A helical minibinder against a MarR family regulator

A phenylalanine stands out from one helix of this target, an aromatic ring among mostly smaller or polar neighbours, with a glycine one turn further along. The protein is a DNA-binding transcriptional regulator of the MarR family, from Actinomycetes, and its partner here is a minibinder of 84 residues. Every structure and every effect on binding described below is predicted by computation, not measured.

Target sequence: MTDTPEDALVDALVQTSFVVTGVLTRVAAERDLSLTQLRMLGVLRDRRPRMAQLAALLGLDKSTVSGLIERAERRGLVRRVPSADDARAVEVEATADGLALARDGAEQVGRALQPLLSTVDGTGRAALTRELERMLSAH

Starting binder sequence: VSRAERRRRIRELYRLQPKFLDALEETGDVLAAVDALRGSDYPEFVRALRAAIAEARAAGGSHREQAVAANDFQFDAFKRELRR

Here is the predicted structure of the unmutated complex.
């Protein structure tokens, strides 16, 4: 039960976060992935970030990201590539297998989220998207 | 439970989630990730979460099934606090 409009918004965001995390965890588990591996593959769909950038995007420290990448690399889902601009910098890219798994996962996440999204009509979803994008840009 | 205590519990639940997920990725083990939550401001929740995961593991639940069980337990706890 909420006390103020601000409390209500925070509670709604936290509850939404648990629902989305649950969907992501189940979709990842069906593909023998950790939640964080699925998140990483999602980021790599259209990017080739440096290690530090990937850690920031995932909200993880560098040692955790290194272990994450090592495990995904052993599975043939990602590879580390030296940066052409800085030999000391390592970039991360998804392999063809990693991209296929990312696309499949994204499709299933969208399907699994449909019950949640269907409670909001198209106009409401567009407005929600705009506000979320505004919040995330400022973050 | 008082309104103030309910709100403290809700705040602690959402603070614990990222800590749990980070520990899970670091250790690769769901029970070890729960053990990283010791010292929280909601110790009875952490103990109950641990018990739920231990039960899933004892029932033959895979690492993946244990991770799903952990998320579901956390979400159910959050929903219960909101209903109050």
């Amino acid at each position: 039960m909420t006390d103020t409009p601000e409390d209500a918004l925070v509670d709604a965001l936290v509850q939404t976060s648990f629902v989305v995390t649950g969907v992501l965890t189940r979709v990842a588990a069906e593909r023998d992935l950790s939640l964080t591996q699925l998140r990483m593959l999602g980021v790599l769909r259209d990017r080739r970030p440096r290690m530090a950038q990937l850690a920031a995007l995932l909200g993880l420290d560098k040692s955790t990201v290194s272990g994450l990448i090592e495990r995904a690399e052993r599975r043939g889902l990602v590879r580390r590539v030296p940066s052409a601009d800085d030999a000391r910098a390592v970039e991360v890219e998804a392999t063809a297998d990693g991209l296929a798994l990312a696309r499949d996962g994204a499709e299933q996440v969208g399907r699994a989220l449909q019950p949640l999204l269907s409670t909001v009509d198209g106009t409401g979803r567009a407005a929600l998207t705009r506000e979320l994008e505004r919040m995330l840009s400022a973050h | 439970v008082s309104r103030a205590e309910r709100r403290r519990r809700i705040r602690e639940l959402y603070r614990l989630q990222p800590k749990f997920l980070d520990a899970l990725e670091e250790t690769g083990d769901v029970l070890a990730a729960v053990d990283a939550l010791r010292g929280s401001d909601y110790p009875e929740f952490v103990r109950a979460l641990r018990a739920a995961i231990a039960e899933a593991r004892a029932a033959g639940g895979s690492h993946r099934e244990q991770a799903v069980a952990a998320n579901d337990f956390q979400f159910d706890a959050f929903k219960r606090e909101l209903r109050r």

The starting binder presents its first and fourth helices to the target. Its Gln17, Gln74, Phe75 and Phe78 gather around that phenylalanine, target Phe18, while its Glu25, Arg64 and Asp72 form salt bridges with target Arg71, Asp32 and Arg26, respectively. Each mutant is made from the best design so far and compared with it.

With arginine in place of Gln17, the binder ranks lower. The glutamine, on the first helix, rests against target Phe18, whereas the mutant cannot be placed on the target with confidence. A longer, charged side chain may be hard to accommodate beside the ring, though there are no reliable new contacts to confirm this.

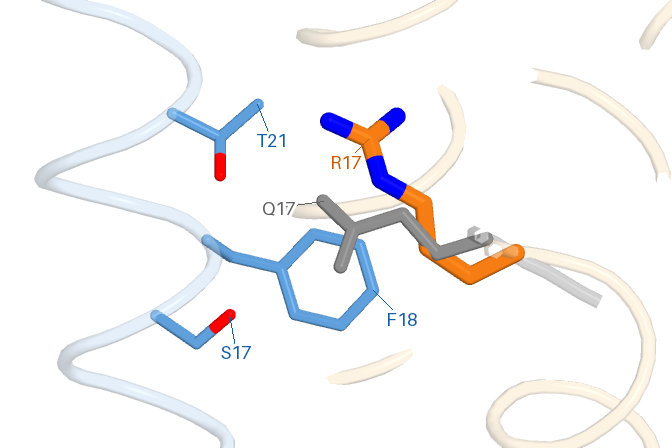
Arginine in place of binder Gln17, with the old side chain gray, the new one orange, and target Ser17, Phe18 and Thr21 blue. These views use one predicted model apiece and draw its polar contacts as dashes; a bond that most other predictions lack is treated as absent in the text.

Tryptophan in place of Gln74 is predicted to diminish binding. This glutamine meets target Phe18 from the binder's fourth helix. Two aromatic rings can stack well in principle, but the mutant finds no dependable binding geometry, perhaps because the indole needs more room than the position offers.

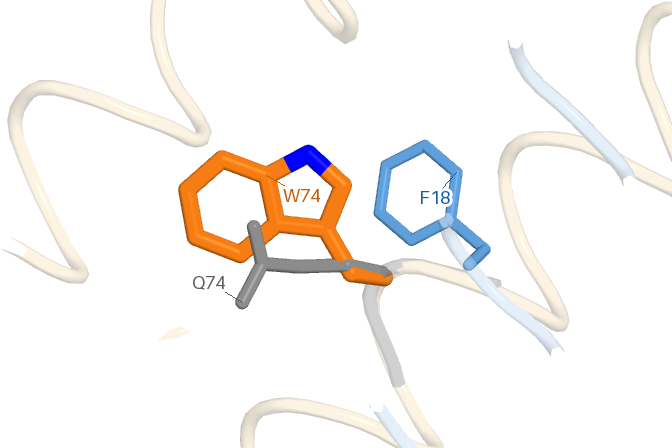
Tryptophan in place of binder Gln74, laid onto the earlier pose beside target Phe18.

With valine in place of the binder's Tyr14, the modelled interface improves. Both side chains lie against the target's own Val14, so the contacts alone do not explain the gain. A compact aliphatic group may simply fit that nonpolar spot better than a phenol. The valine is carried forward.

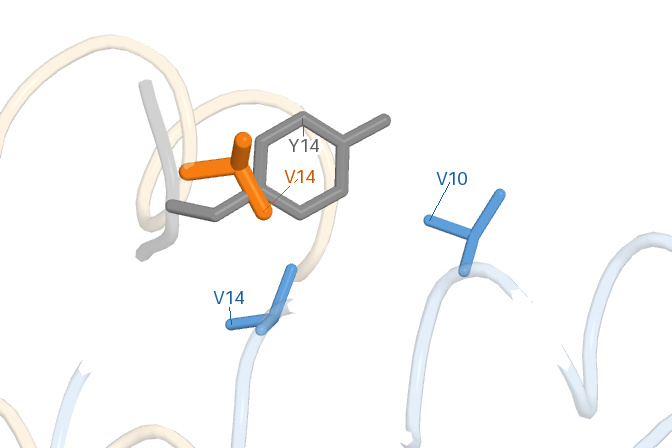
Valine in place of binder Tyr14, near target Val10 and Val14.

Methionine in place of Phe75 is predicted to boost binding greatly, and it is kept. The binder's ring lay against target Gln15, Phe18 and Val19; methionine covers Phe18, Val19 and Gly22, and the binder shifts. Binder Ile10 now reaches target Gln15, binder Val14 reaches target Phe18, and binder Gln17 hydrogen bonds to the Phe18 backbone. Salt bridges to target Asp3 and Asp11 are lost, along with a contact to Leu35. A slimmer, flexible side chain plausibly lets both helices settle around the target's ring.

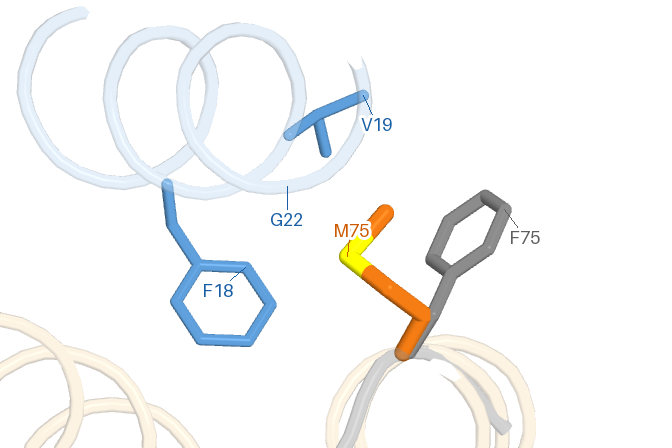
Methionine in place of binder Phe75, with the old binder laid onto the new pose beside target Phe18, Val19 and Gly22.

Isoleucine in place of Leu21 leaves the ranking essentially unchanged. This binder side chain trades target Thr25 for Leu35, and binder Val68 and Asn71 gain contact with target Arg26. The two isomers appear to offer equivalent packing, and leucine stays.

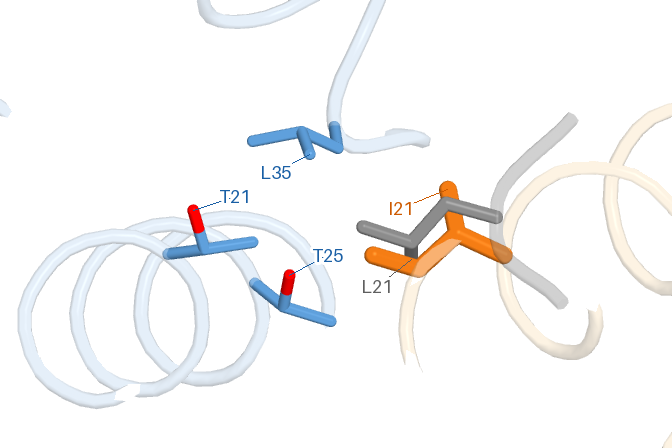
Isoleucine in place of binder Leu21, near target Thr21, Thr25 and Leu35.

The mutant with valine in place of Gln74 ranks lower. In the best design so far the glutamine only grazes target Phe18. Valine meets the ring more fully, but the contact between binder Val14 and target Val14 disappears. The local gain may come at the expense of how the neighbouring helix sits.

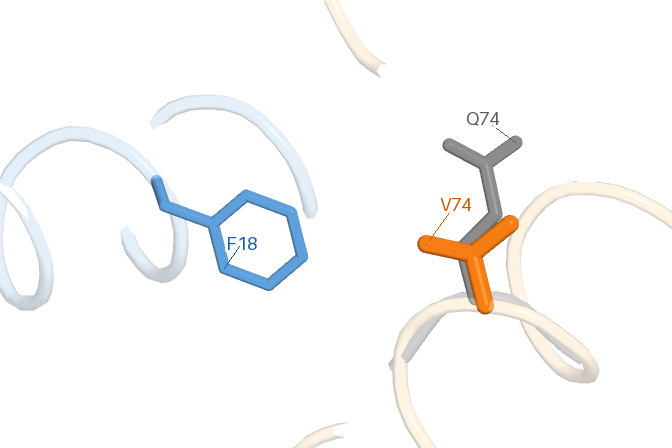
Valine in place of binder Gln74, beside target Phe18.

Histidine in place of Arg7 makes no appreciable difference to predicted binding. The arginine's salt bridge to target Asp3 goes, and histidine finds no lasting partner, while binder Val68 picks up target Arg26. That bridge, near the end of the target chain, seems to be worth little. The edit is not retained.

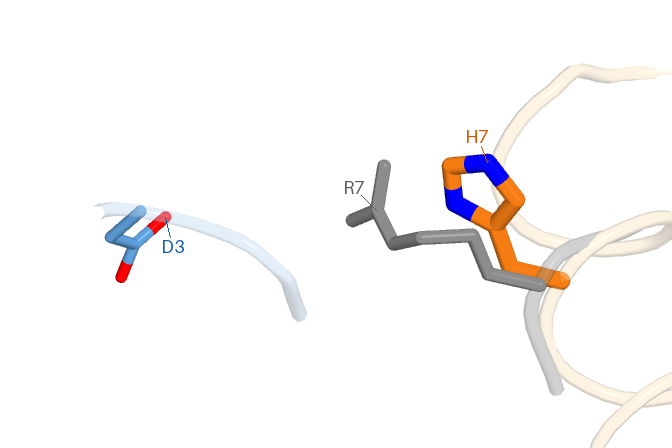
Histidine in place of binder Arg7, near target Asp3.

With threonine in place of Phe78, the modelled interface deteriorates sharply. The binder's phenylalanine spans target Gln15, Phe18 and Val19, whereas threonine reaches only Phe18. The binder shifts, regaining salt bridges to target Asp3 and Asp11 and contact with Leu35, but losing the contacts that its Ile10, Val14 and Gln17 acquired with Met75. A broad nonpolar face here appears to hold the pose in a way that outlying charges cannot.

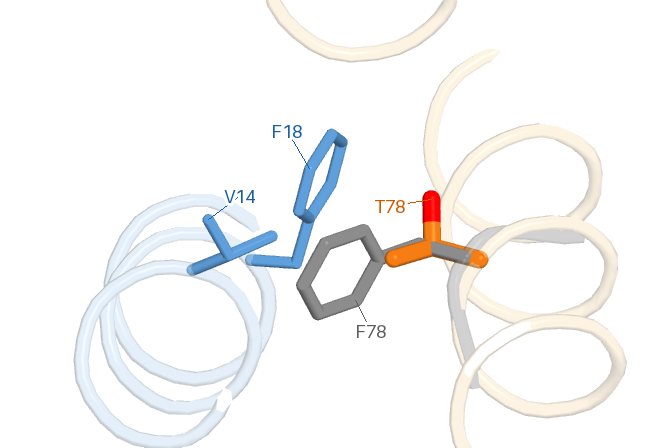
Threonine in place of binder Phe78, with the old binder laid onto the new pose beside target Val14 and Phe18.

A mutant combining isoleucine in place of Val68 with glutamine in place of Met75 ranks higher and becomes the best design so far. Isoleucine keeps valine's contact with target Ala29 and extends to Glu30. Glutamine gives up target Val19, stays against Phe18 and Gly22, and adds a hydrogen bond to the Phe18 backbone. Binder Glu25 also gains a hydrogen bond and packing with target Thr36. Either the extra nonpolar reach or the new amide could be responsible, and both edits go forward.

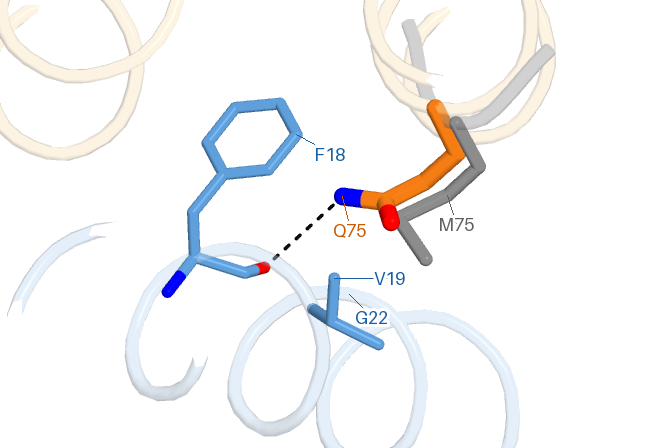
Glutamine in place of binder Met75, near target Phe18, Val19 and Gly22.

Alanine in place of Leu13 is predicted to diminish binding severely. This binder leucine makes only glancing contact with target Phe18, yet without it no trustworthy pose emerges. Its interface contacts do not account for so large an effect; it may instead support the binder's own helical packing.

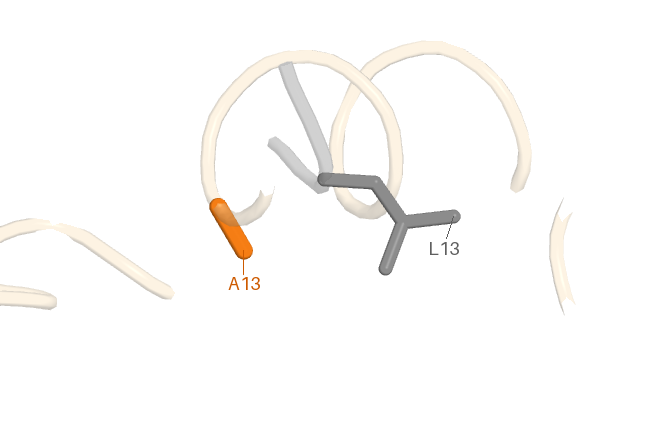
Alanine in place of binder Leu13, laid onto the earlier pose, with no target residue close enough to be drawn.

Putting valine in place of Glu25 lowers the ranking. The binder's glutamate hydrogen bonds to target Ser34 and Thr36 and pairs with Arg71, while valine merely brushes Thr36, Thr64 and Arg71. A carboxylate suits this patch of hydroxyl groups and positive charge, and a short hydrocarbon can replace none of those bonds.

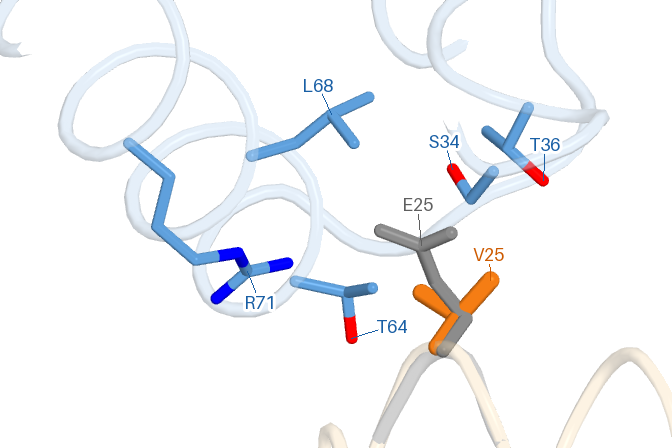
Valine in place of binder Glu25, among target Ser34, Thr36, Thr64, Leu68 and Arg71.

With valine in place of Ile10, the binder ranks about level. Either side chain lies against target Gln15, so isoleucine's extra carbon seems dispensable. Binder Glu25 loses its packing against target Thr36 at no evident cost. Isoleucine remains.

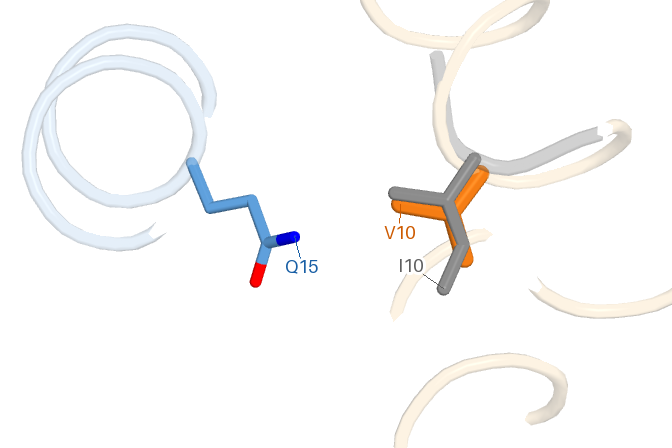
Valine in place of binder Ile10, beside target Gln15.

Proline in place of Asp72 ranks far lower. The aspartate forms a salt bridge with target Arg26, and the mutant has no reliable placement on the target. Proline removes the charge and, lacking a backbone amide hydrogen, probably distorts the binder's fourth helix as well. This mutant cannot separate the two effects.

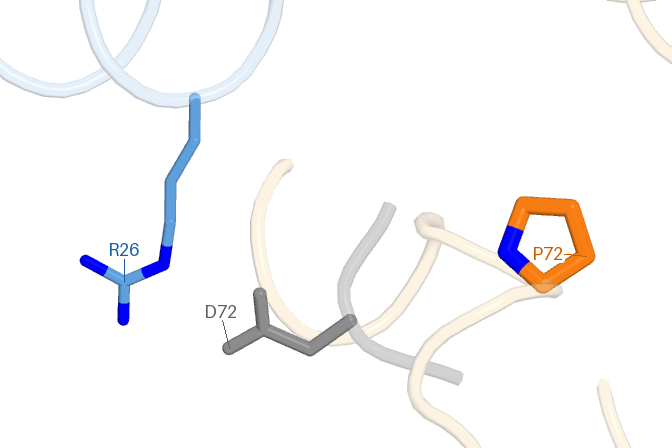
Proline in place of binder Asp72, laid onto the earlier pose beside target Arg26.

With arginine in place of Glu25, the modelled interface deteriorates. The bonds to target Ser34, Thr36 and Arg71 vanish, leaving only faint contact with Thr36 and Thr64. Repulsion from target Arg71 may contribute, but since neutral valine also ranks lower, the missing carboxylate is the simpler explanation.

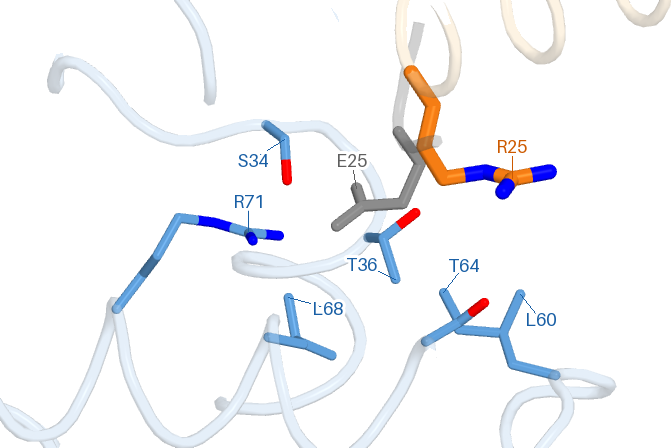
Arginine in place of binder Glu25, among target Ser34, Thr36, Leu60, Thr64, Leu68 and Arg71.

Isoleucine in place of Gln17, together with aspartate in place of Glu25, is predicted to diminish binding greatly. Isoleucine still touches target Phe18, but cannot hydrogen bond to its backbone and loses Thr21. The shorter acid keeps the bonds to target Ser34 and Thr36 without bridging to Arg71. Binder Ile10, Asn71 and Gln75 also lose packing along the target helix, although binder Leu82 gains contact with target Gln15. Each edit removes a polar interaction, and their shares of the loss are unknown.

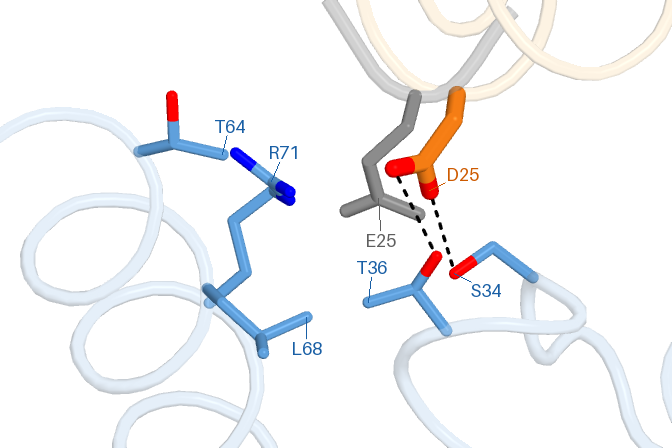
Aspartate in place of binder Glu25, among target Ser34, Thr36, Thr64, Leu68 and Arg71.

The mutant with tyrosine in place of Ile68 ranks much lower. Isoleucine sits against target Ala29 and Glu30; tyrosine leaves Ala29, lies along Arg26 and Glu30, and hydrogen bonds to the latter. Binder Glu25 also loses packing against target Thr36. The ring is probably too large for the spot over the alanine, and the added hydrogen bond does not compensate.

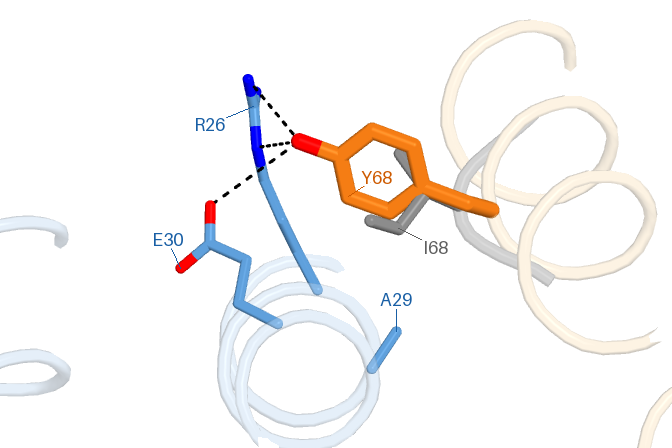
Tyrosine in place of binder Ile68, near target Arg26, Ala29 and Glu30.

Lysine in place of Arg7 leaves predicted binding much as it was. In the best design so far the arginine only skims target Thr2. Lysine forms a salt bridge with target Asp3, while binder Glu25 loses packing against target Thr36. As with histidine, this peripheral charge pair seems to matter little, and arginine stays.

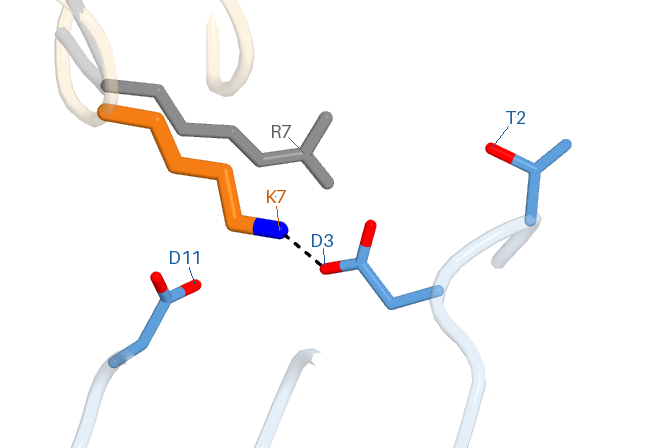
Lysine in place of binder Arg7, near target Thr2, Asp3 and Asp11.

With asparagine in place of both Gln17 and Gln75, the modelled interface deteriorates markedly. Neither shortened side chain hydrogen bonds to the backbone of target Phe18. Binder Asn17 still rests against that residue but loses target Thr21, and binder Asn75 scarcely reaches target Phe18 and Gly22. Further off, binder Glu25 loses its hydrogen bond to target Thr36, and binder Ile68 leaves target Ala29. The amides apparently need glutamine's reach, though either position could dominate the effect.

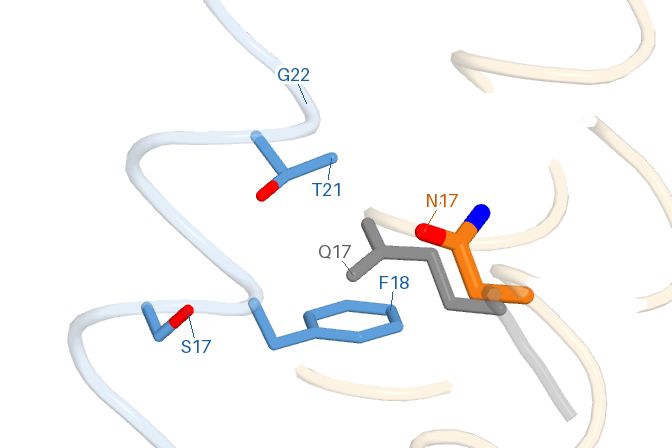
Asparagine in place of binder Gln17, near target Ser17, Phe18, Thr21 and Gly22.

The best design overall carries valine in place of Tyr14, isoleucine in place of Val68 and glutamine in place of Phe75, the last by way of methionine. It ranks far higher than the starting binder, and its interface is predicted with confidence.

Final binder sequence: VSRAERRRRIRELVRLQPKFLDALEETGDVLAAVDALRGSDYPEFVRALRAAIAEARAAGGSHREQAIAANDFQQDAFKRELRR

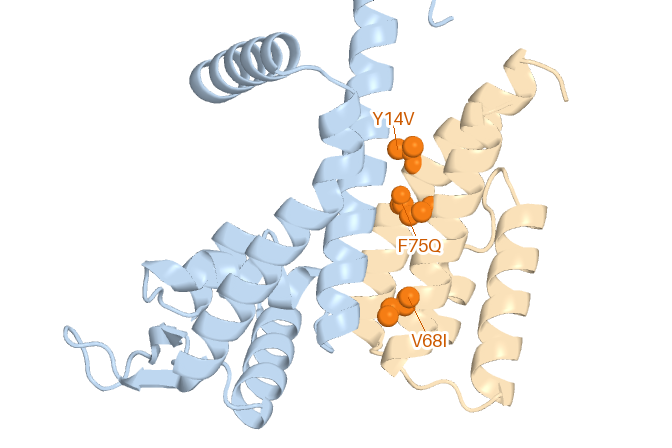
The whole final complex, with the target pale blue, the binder pale orange, and the side chains that differ from the start as orange spheres.

The predictions favor a binder that surrounds target Phe18 and engages both its ring and its backbone. On the binder, this means a compact nonpolar residue at 14, a broad phenylalanine at 78, and glutamines at 17 and 75, long enough to hydrogen bond to the target's main chain. Methionine also serves at 75, which suggests that a slender, flexible side chain suits the space over target Gly22. Binder Asn71 bonds to that glycine's backbone, although no mutant tests it.

Around this centre, the models favor glutamate at binder position 25, facing target Ser34, Thr36 and Arg71, and a modest aliphatic residue at binder position 68, over target Ala29. Binder Arg64 and Asp72 complement target Asp32 and Arg26, and binder Leu13 is best preserved despite its slight contact. Binder positions 7, 10 and 21 tolerate the edits tried. The predictions disfavor aromatic bulk at binder positions 14, 68 and 75, tryptophan or valine at 74, arginine at 17, a small residue at 13 or 78, loss of the acid at 25, shortening both central glutamines, and proline within the fourth helix.